The target is a CHAD domain-containing protein from the nematode Strongyloides, and the sequence used here may be only one domain of it. The binder is a 92-residue minibinder built mainly from helices. No part of this has been tested at the bench: the structures and the effects on binding are all a model's predictions.

Target sequence: MSALDPKKLNEKIVSLRKVIKKAKVHLFRHHSRAILKLKNSKNDANLPKIERLEEELNVIKNIKPDPLSKIALVNTKTKDELLTNLKGKTPEERVEAKLLFVPVFEKEIDKFREQYPKWYQEVPFFLQRFGMIAKERKVKASGKDVIVHN

Starting binder sequence: SASAEEKASFFAGLDEQEQELIVRALRNMSREQFREYIQFVAQNGISPDDFEEALRLLEARSPSPALREQIRIVREKLRAMRAQEAAESESS

The two are predicted to dock like this:
Amino acid sequence: MSALDPKKLNEKIVSLRKVIKKAKVHLFRHHSRAILKLKNSKNDANLPKIERLEEELNVIKNIKPDPLSKIALVNTKTKDELLTNLKGKTPEERVEAKLLFVPVFEKEIDKFREQYPKWYQEVPFFLQRFGMIAKERKVKASGKDVIVHN
Amino acid sequence: SASAEEKASFFAGLDEQEQELIVRALRNMSREQFREYIQFVAQNGISPDDFEEALRLLEARSPSPALREQIRIVREKLRAMRAQEAAESESS
Repeated sequence: MSALDPKKLNEKIVSLRKVIKKAKVHLFRHHSRAILKLKNSKNDANLPKIERLEEELNVIKNIKPDPLSKIALVNTKTKDELLTNLKGKTPEERVEAKLLFVPVFEKEIDKFREQYPKWYQEVPFFLQRFGMIAKERKVKASGKDVIVHN
Repeated sequence: SASAEEKASFFAGLDEQEQELIVRALRNMSREQFREYIQFVAQNGISPDDFEEALRLLEARSPSPALREQIRIVREKLRAMRAQEAAESESS
């Protein structure tokens, strides 16, 4: 059992891009079918739900894979905790919660957690280290230009 | 042992969404998970004092009231953990 490091975390984030693409297609199809069914009912009581689902379709289209990977990799909440309290969440938060538990995505996160049982401490730490490393490289590149800014 | 600039920059390379993600993850940890995380961070060169200062600087710089509240909760969690450890140390 090897320890997680920044390279291995980045490799997982990159590998999840295809998995997230599949999860987005699955959720988009599910939402599209649900919207059509509600519209065909011709029941005005369904209009608020149709509007919410249409907002979520737009979110699904625009969600970026790498931020979603990071959300999934740090998440310590259960499916029940995330999916039973959707009221009061933004459309973005609702879509994120639903995507985390699409089976193809959930299985890949479970594999990662089996490989790195201390993921909950390691992932937040190494995400912070990415930020520090990027900041240090930017400062070094800047510093080669001689001028110190006020 | 982290410099003042390292403390100030601990979160600075992250955008606001990433900062919120990490702070929320820290809030959501159990007490045991959080203790293990702080120990892990210390083993990697960021003492609890340095980590508390990094959180203070992040809170001071954050324009979002929601993010500031989450940071304050995590800061209180860290203080509570350290107080409990100090009390346990005295009783042993």

The target site is mostly helical. One stretch, P67 to V74, offers a greasy edge (I71, V74) beside a lysine (K70). A second, Y120 to E136, mixes aromatic and aliphatic residues (Y120, F125, L127, M132) with polar and charged ones (Q121, E122, Q128, K135, E136). Loops add T76, K77 and K118, and the tail around V146 to N150 lies at the margin.

The starting binder meets this surface with its first three helices. On helix 1, F10 and F11 rest against target Q128. On helix 2, L21 covers K70, I71 and V74, I22 reaches P124, L127 and Q128, and E18 forms a salt bridge with K70. On helix 3, E36, Y37, F40 and N44 line up along target Y120 to F126. Each step below is compared with the running best, which at first is this starting design.

Step 1 is the mutation F40T, on binder helix 3, and it ranks lower than the running best. F40 lies across target Q121, E122, F125 and F126 in the starting model. T40 keeps only a hydrogen bond to Q121, although binder M29 and Y37 both pick up contact with P124. The likely reason is size: threonine is too small to replace the broad, greasy contact of a phenylalanine. F40 stays.

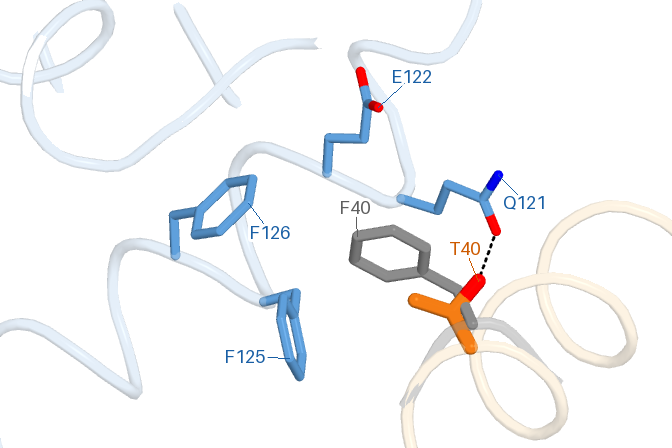
F40T on binder helix 3, with the old side chain in gray, the new one in orange and target residues Q121, E122, F125 and F126 in blue. Each close-up shows one of several predicted models, with close polar atoms joined by dashes; the text goes by what most predictions agree on, which may be fewer bonds.

Step 2 is N28D, near the end of binder helix 2, and it is predicted to strengthen binding. N28 rests against target K77 without any charge pairing. D28 keeps that contact and adds a salt bridge with K77, while its backbone forms a hydrogen bond to T76. Neighbouring R27 now lies near K77 as well, an unhelpful pairing of two positive charges. A negative side chain beside a lysine is sensible chemistry, but this step alone doesn't show that the salt bridge is the source of the gain. N28D is carried forward in the new running best.

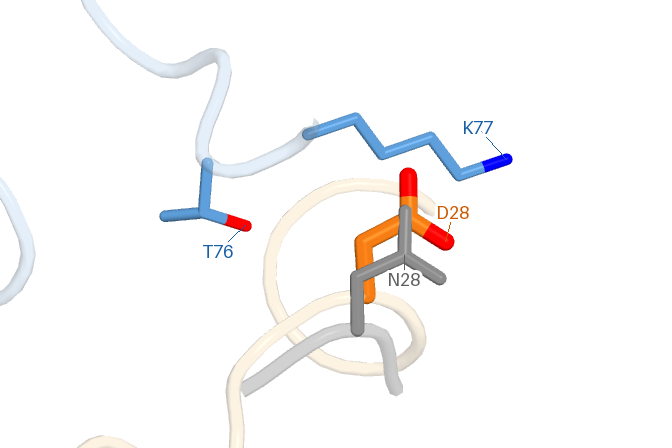
N28D on binder helix 2, beside target residues T76 and K77.

Step 3 returns to helix 3 with F40Q, and predicted binding is essentially unchanged. F40 covers target Q121, E122 and F125 in the running best. Q40 gives up the contact with E122, makes a hydrogen bond to Q121 and still rests against F125. Glutamine is longer than threonine, which may be why it holds on to F125 where T40 doesn't. With no gain to carry forward, F40 remains.

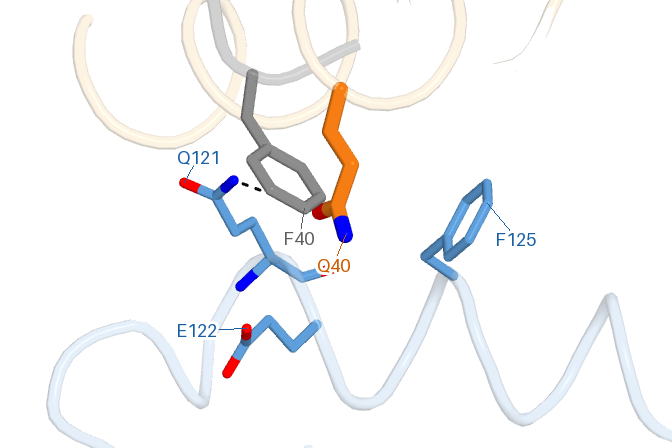
F40Q on binder helix 3, with target residues Q121, E122 and F125.

Step 4 combines three mutations, E6D on helix 1 with Y37I and F40M on helix 3, and together they rank far lower than the running best. Before the change, E6 has no lasting contact with the target, Y37 lies against Q121 and F125 and hydrogen-bonds to Q128, and F40 covers Q121, E122 and F125. For the triple variant the model gives no placement reliable enough to read, so its new contacts can't be described. The set does remove both aromatic rings from this part of helix 3, and isoleucine can't make the tyrosine's hydrogen bond. Even so, the drop can't be assigned to any one of the three. None is kept.

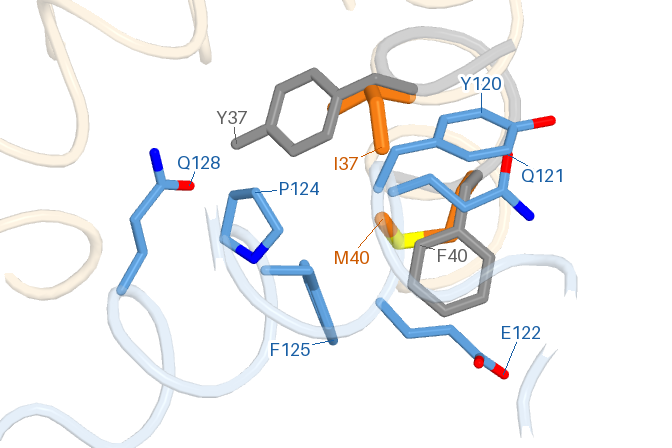
F40M and Y37I on binder helix 3, laid onto the earlier design's pose, near target residues Y120, Q121, E122, P124, F125 and Q128.

Step 5 is L21I, in the middle of binder helix 2, and it is expected to enhance affinity. L21 touches target K70, I71 and V74. I21 keeps K70 and I71 but loses V74. Elsewhere, binder Q17 gains contact with P67, while V41 lets go of F125. Leucine and isoleucine are equally greasy and nearly the same size, so any benefit probably lies in a subtle difference of shape, and the contacts don't clearly explain it. L21I joins N28D in the running best.

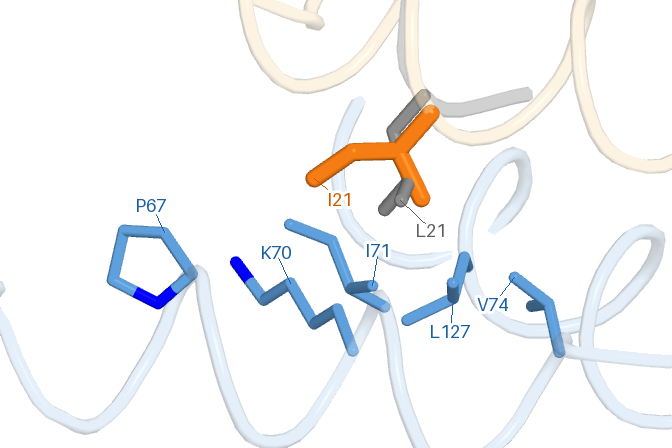
L21I on binder helix 2, facing target residues P67, K70, I71, V74 and L127.

Step 6 is E36Q, on binder helix 3, and predicted binding stays about where it was. E36 has a salt bridge with target K118, and it both touches and hydrogen-bonds to Y120. Q36 loses the salt bridge, as an uncharged side chain must, but keeps both interactions with Y120. The charge pairing with K118 therefore seems to add little in this model. The running best keeps E36.

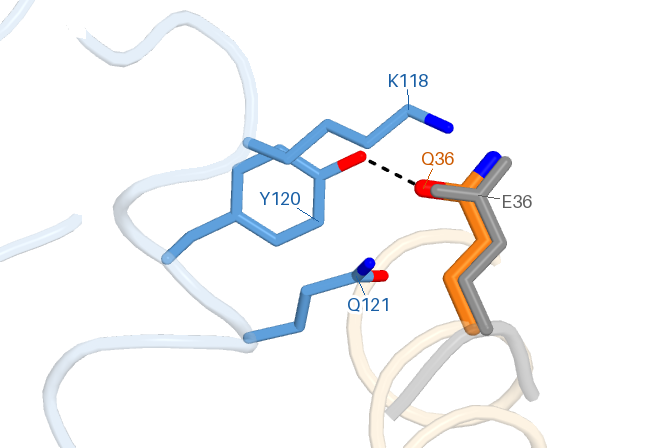
E36Q on binder helix 3, near target residues K118, Y120 and Q121.

Step 7 is A25M, on the target-facing side of binder helix 2, and it is predicted to weaken binding by a wide margin. A25 is a small residue resting against target V74. M25 still touches V74 and reaches P124 too, but its neighbours pay for it: I22 loses L127 and Q128, and D28 loses its backbone hydrogen bond to T76. New contacts appear as well, from A12 to K135, L14 to L127 and E18 to K70, without rescuing the design. The likely reason is bulk, with the longer side chain disturbing a close fit. A25 stays.

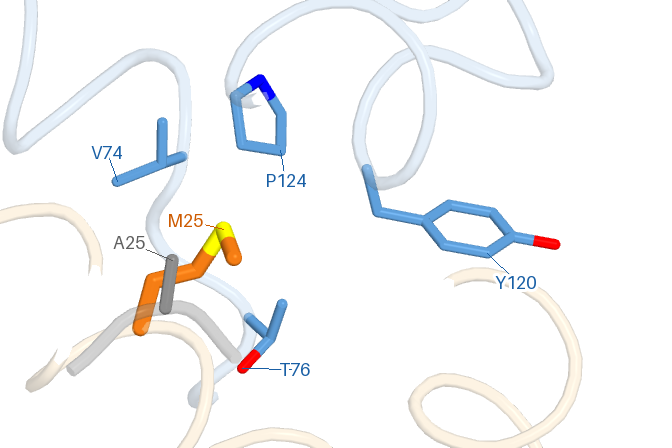
A25M on binder helix 2, beside target residues V74, T76, Y120 and P124.

Step 8 is E6Q, on binder helix 1, and it ranks about level with the running best. E6 makes only a marginal contact with target M132, and Q6 has no lasting contact at all. With so little at stake on either side of the change, a flat result is unsurprising. E6 is retained.

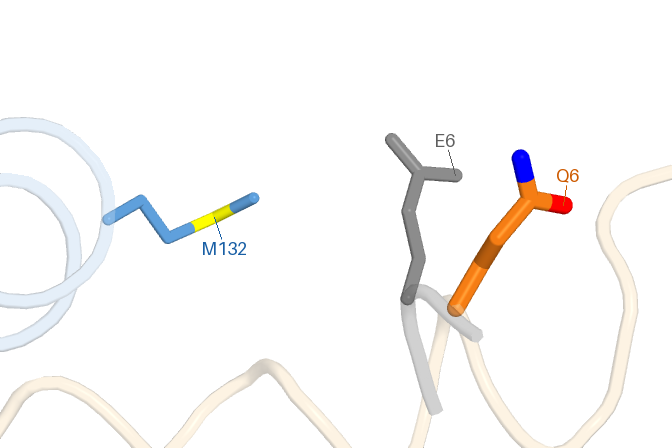
E6Q on binder helix 1, near target residue M132.

Step 9 brings three mutations at once, A2L in the loop before helix 1, S9L on helix 1 and D50E on helix 4, and the set ranks higher than the running best. A2 has no lasting contact, whereas L2 lies against target R129 and M132. S9 only grazes M132 and K135, whereas L9 settles firmly against both. Residue 50 is away from the target before and after. Nearby, F10 gains M132 but loses a backbone hydrogen bond to Q128, I22 regains P124, Y37 hydrogen-bonds to Q128, and F40 loses F126. The two leucines plausibly help by adding greasy surface around M132, but the mutations aren't tested separately, so the credit belongs to the set. All three are carried forward with N28D and L21I.

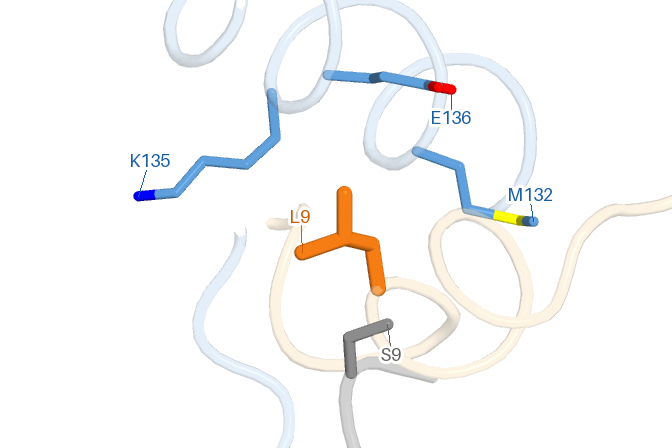
S9L on binder helix 1, with target residues M132, K135 and E136.

Step 10 is D28A, at the helix 2 position changed earlier, and predicted binding is unchanged to any meaningful degree. D28 has its salt bridge with target K77 and a backbone hydrogen bond to T76. A28 loses both and simply rests against K77. This tempers the reading of N28D: if alanine does about as well as aspartate, the salt bridge is probably not essential, and the earlier gain may owe something to removing the asparagine. The contacts don't settle it. D28 remains.

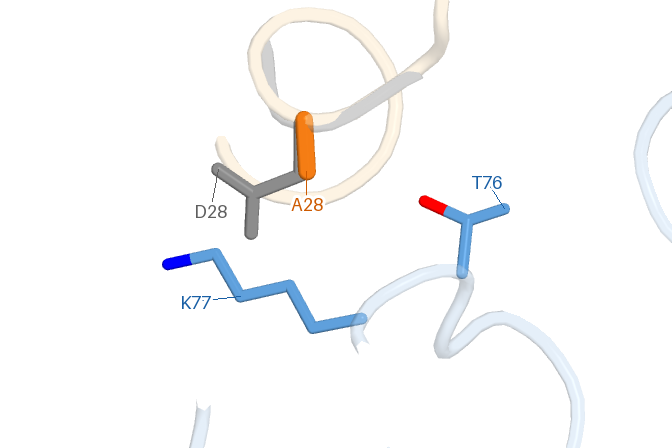
D28A on binder helix 2, beside target residues T76 and K77.

Step 11 combines A8E on helix 1, Y37F on helix 3 and L57V on helix 4, and the result ranks far lower than the running best. A8 rests against target V148, and E8 has no lasting contact. Y37 touches Q121 and P124 and hydrogen-bonds to Q128; F37 keeps the two contacts, adds F125 and loses the hydrogen bond. Residue 57 doesn't touch the target in either form. The whole binder also shifts on the surface, and L2 and L9 lose M132, with L9 losing K135 too. Both the new charge at 8 and the missing hydroxyl at 37 are plausible contributors, but the trio can't be untangled. The running best stands.

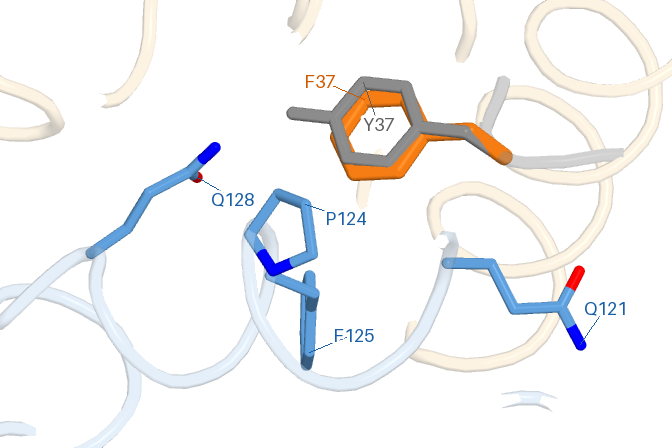
Y37F on binder helix 3, with target residues Q121, P124, F125 and Q128.

Step 12 is another trio, A25G on helix 2, E36R on helix 3 and R61Y on helix 4, and it is expected to reduce affinity. G25 keeps only a faint touch on target V74 and T76, where A25 sits firmly against V74. R36 still lies against Y120 but loses the hydrogen bond, and it brings a positive charge towards the region of K118. R61 has slight contact with V148, H149 and N150, and Y61 has none that lasts. Each change gives something up, and no single one can be blamed. All three are dropped.

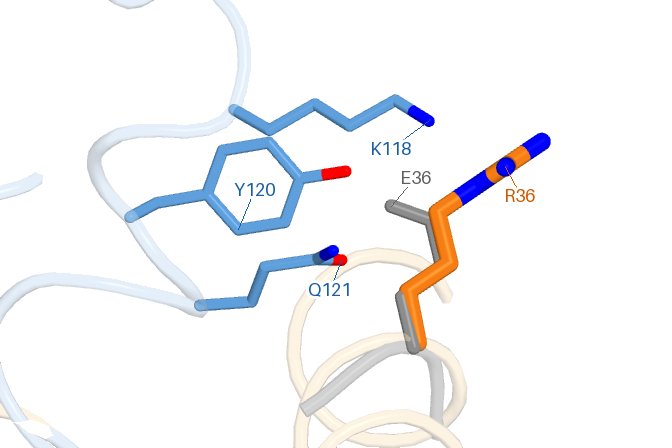
E36R on binder helix 3, near target residues K118, Y120 and Q121.

Step 13 is A8S alone, on binder helix 1, and it leaves predicted binding much the same. A8 rests against target V148, and S8 doesn't hold that contact. Serine is nearly as small as alanine, so little is disturbed, and the touch on V148 appears to matter little. A8 stays.

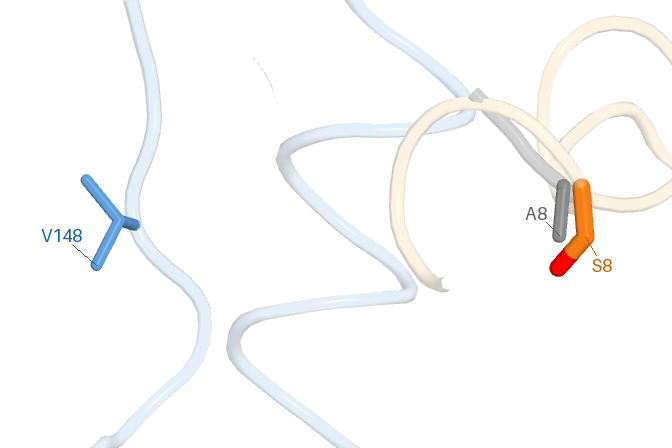
A8S on binder helix 1, facing target residue V148.

Step 14 is K7Y, also on helix 1, and it ranks lower than the running best. K7 only grazes target M132. Y7 looks better in isolation, with a hydrogen bond to Q128 and solid contact with M132, and F11 and E18 gain contacts with Q128 and K70. However, L9 loses both M132 and K135. A likely reason is that the large ring takes space the leucine was using. K7 is kept.

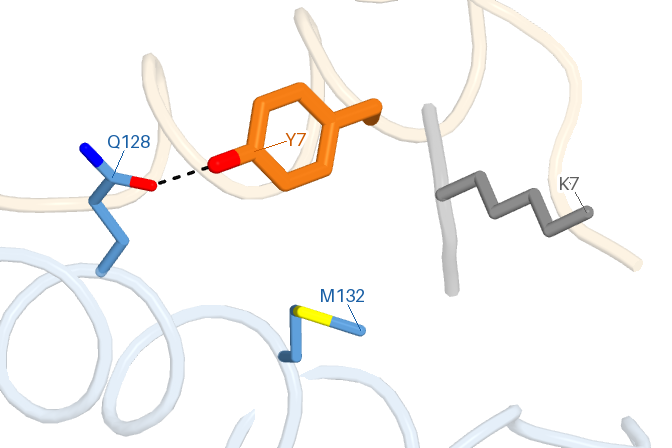
K7Y on binder helix 1, near target residues Q128 and M132.

Step 15 is E18H, on binder helix 2, and predicted binding is reduced. E18 forms a salt bridge with target K70. H18 still touches K70 and hydrogen-bonds to it, but histidine carries no negative charge to offset the lysine's positive one, which is the probable cost. E18 stays.

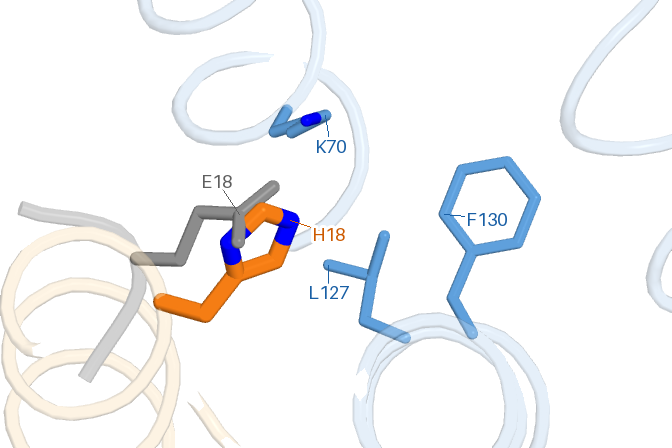
E18H on binder helix 2, with target residues K70, L127 and F130.

The overall best is therefore the design reached at step 9, carrying N28D, L21I, A2L, S9L and D50E. It is predicted to bind far better than the starting design, and the model is confident of its interface.

Final binder sequence: SLSAEEKALFFAGLDEQEQEIIVRALRDMSREQFREYIQFVAQNGISPDEFEEALRLLEARSPSPALREQIRIVREKLRAMRAQEAAESESS

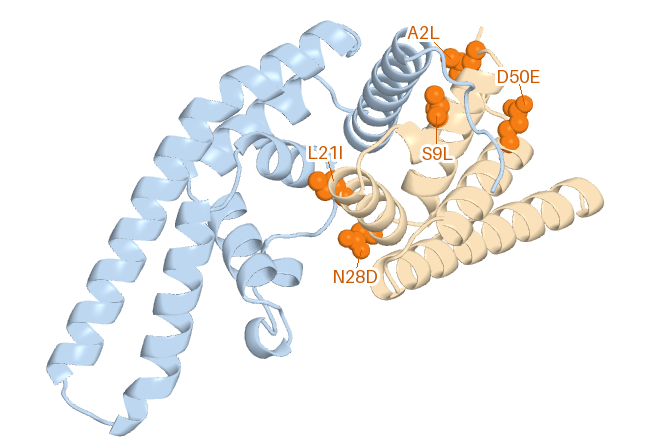
The whole final complex, with the target in pale blue, the binder in pale orange and the side chains that differ from the start shown as orange spheres.

Taken together, the predictions favor a binder that lays greasy side chains along both target helices. On helix 2, isoleucine at 21 suits K70 and I71, and I22 covers P124, L127 and Q128. Between them, position 25 favors a small residue: methionine is far worse, while glycine appears only within a losing trio, so alanine is the safest choice. Around M132, leucines at 2 and 9 look favorable as part of a winning set, and bulk at 7 that displaces L9 is best avoided.

On helix 3, position 40 favors a side chain long enough to reach F125. Phenylalanine and glutamine rank alike, and threonine falls short. Y37 touches the target and also hydrogen-bonds to Q128, and both sets that replace it do badly, though neither isolates it. At 36, a side chain that can hydrogen-bond to Y120 is enough, with or without a negative charge.

Charge seems to matter most at 18, where glutamate opposite K70 outranks histidine. At 28, aspartate beats asparagine but only matches alanine, so pairing with K77 looks optional. Positions 6 and 8 tolerate small, mild changes, which makes them poor places to look for large gains.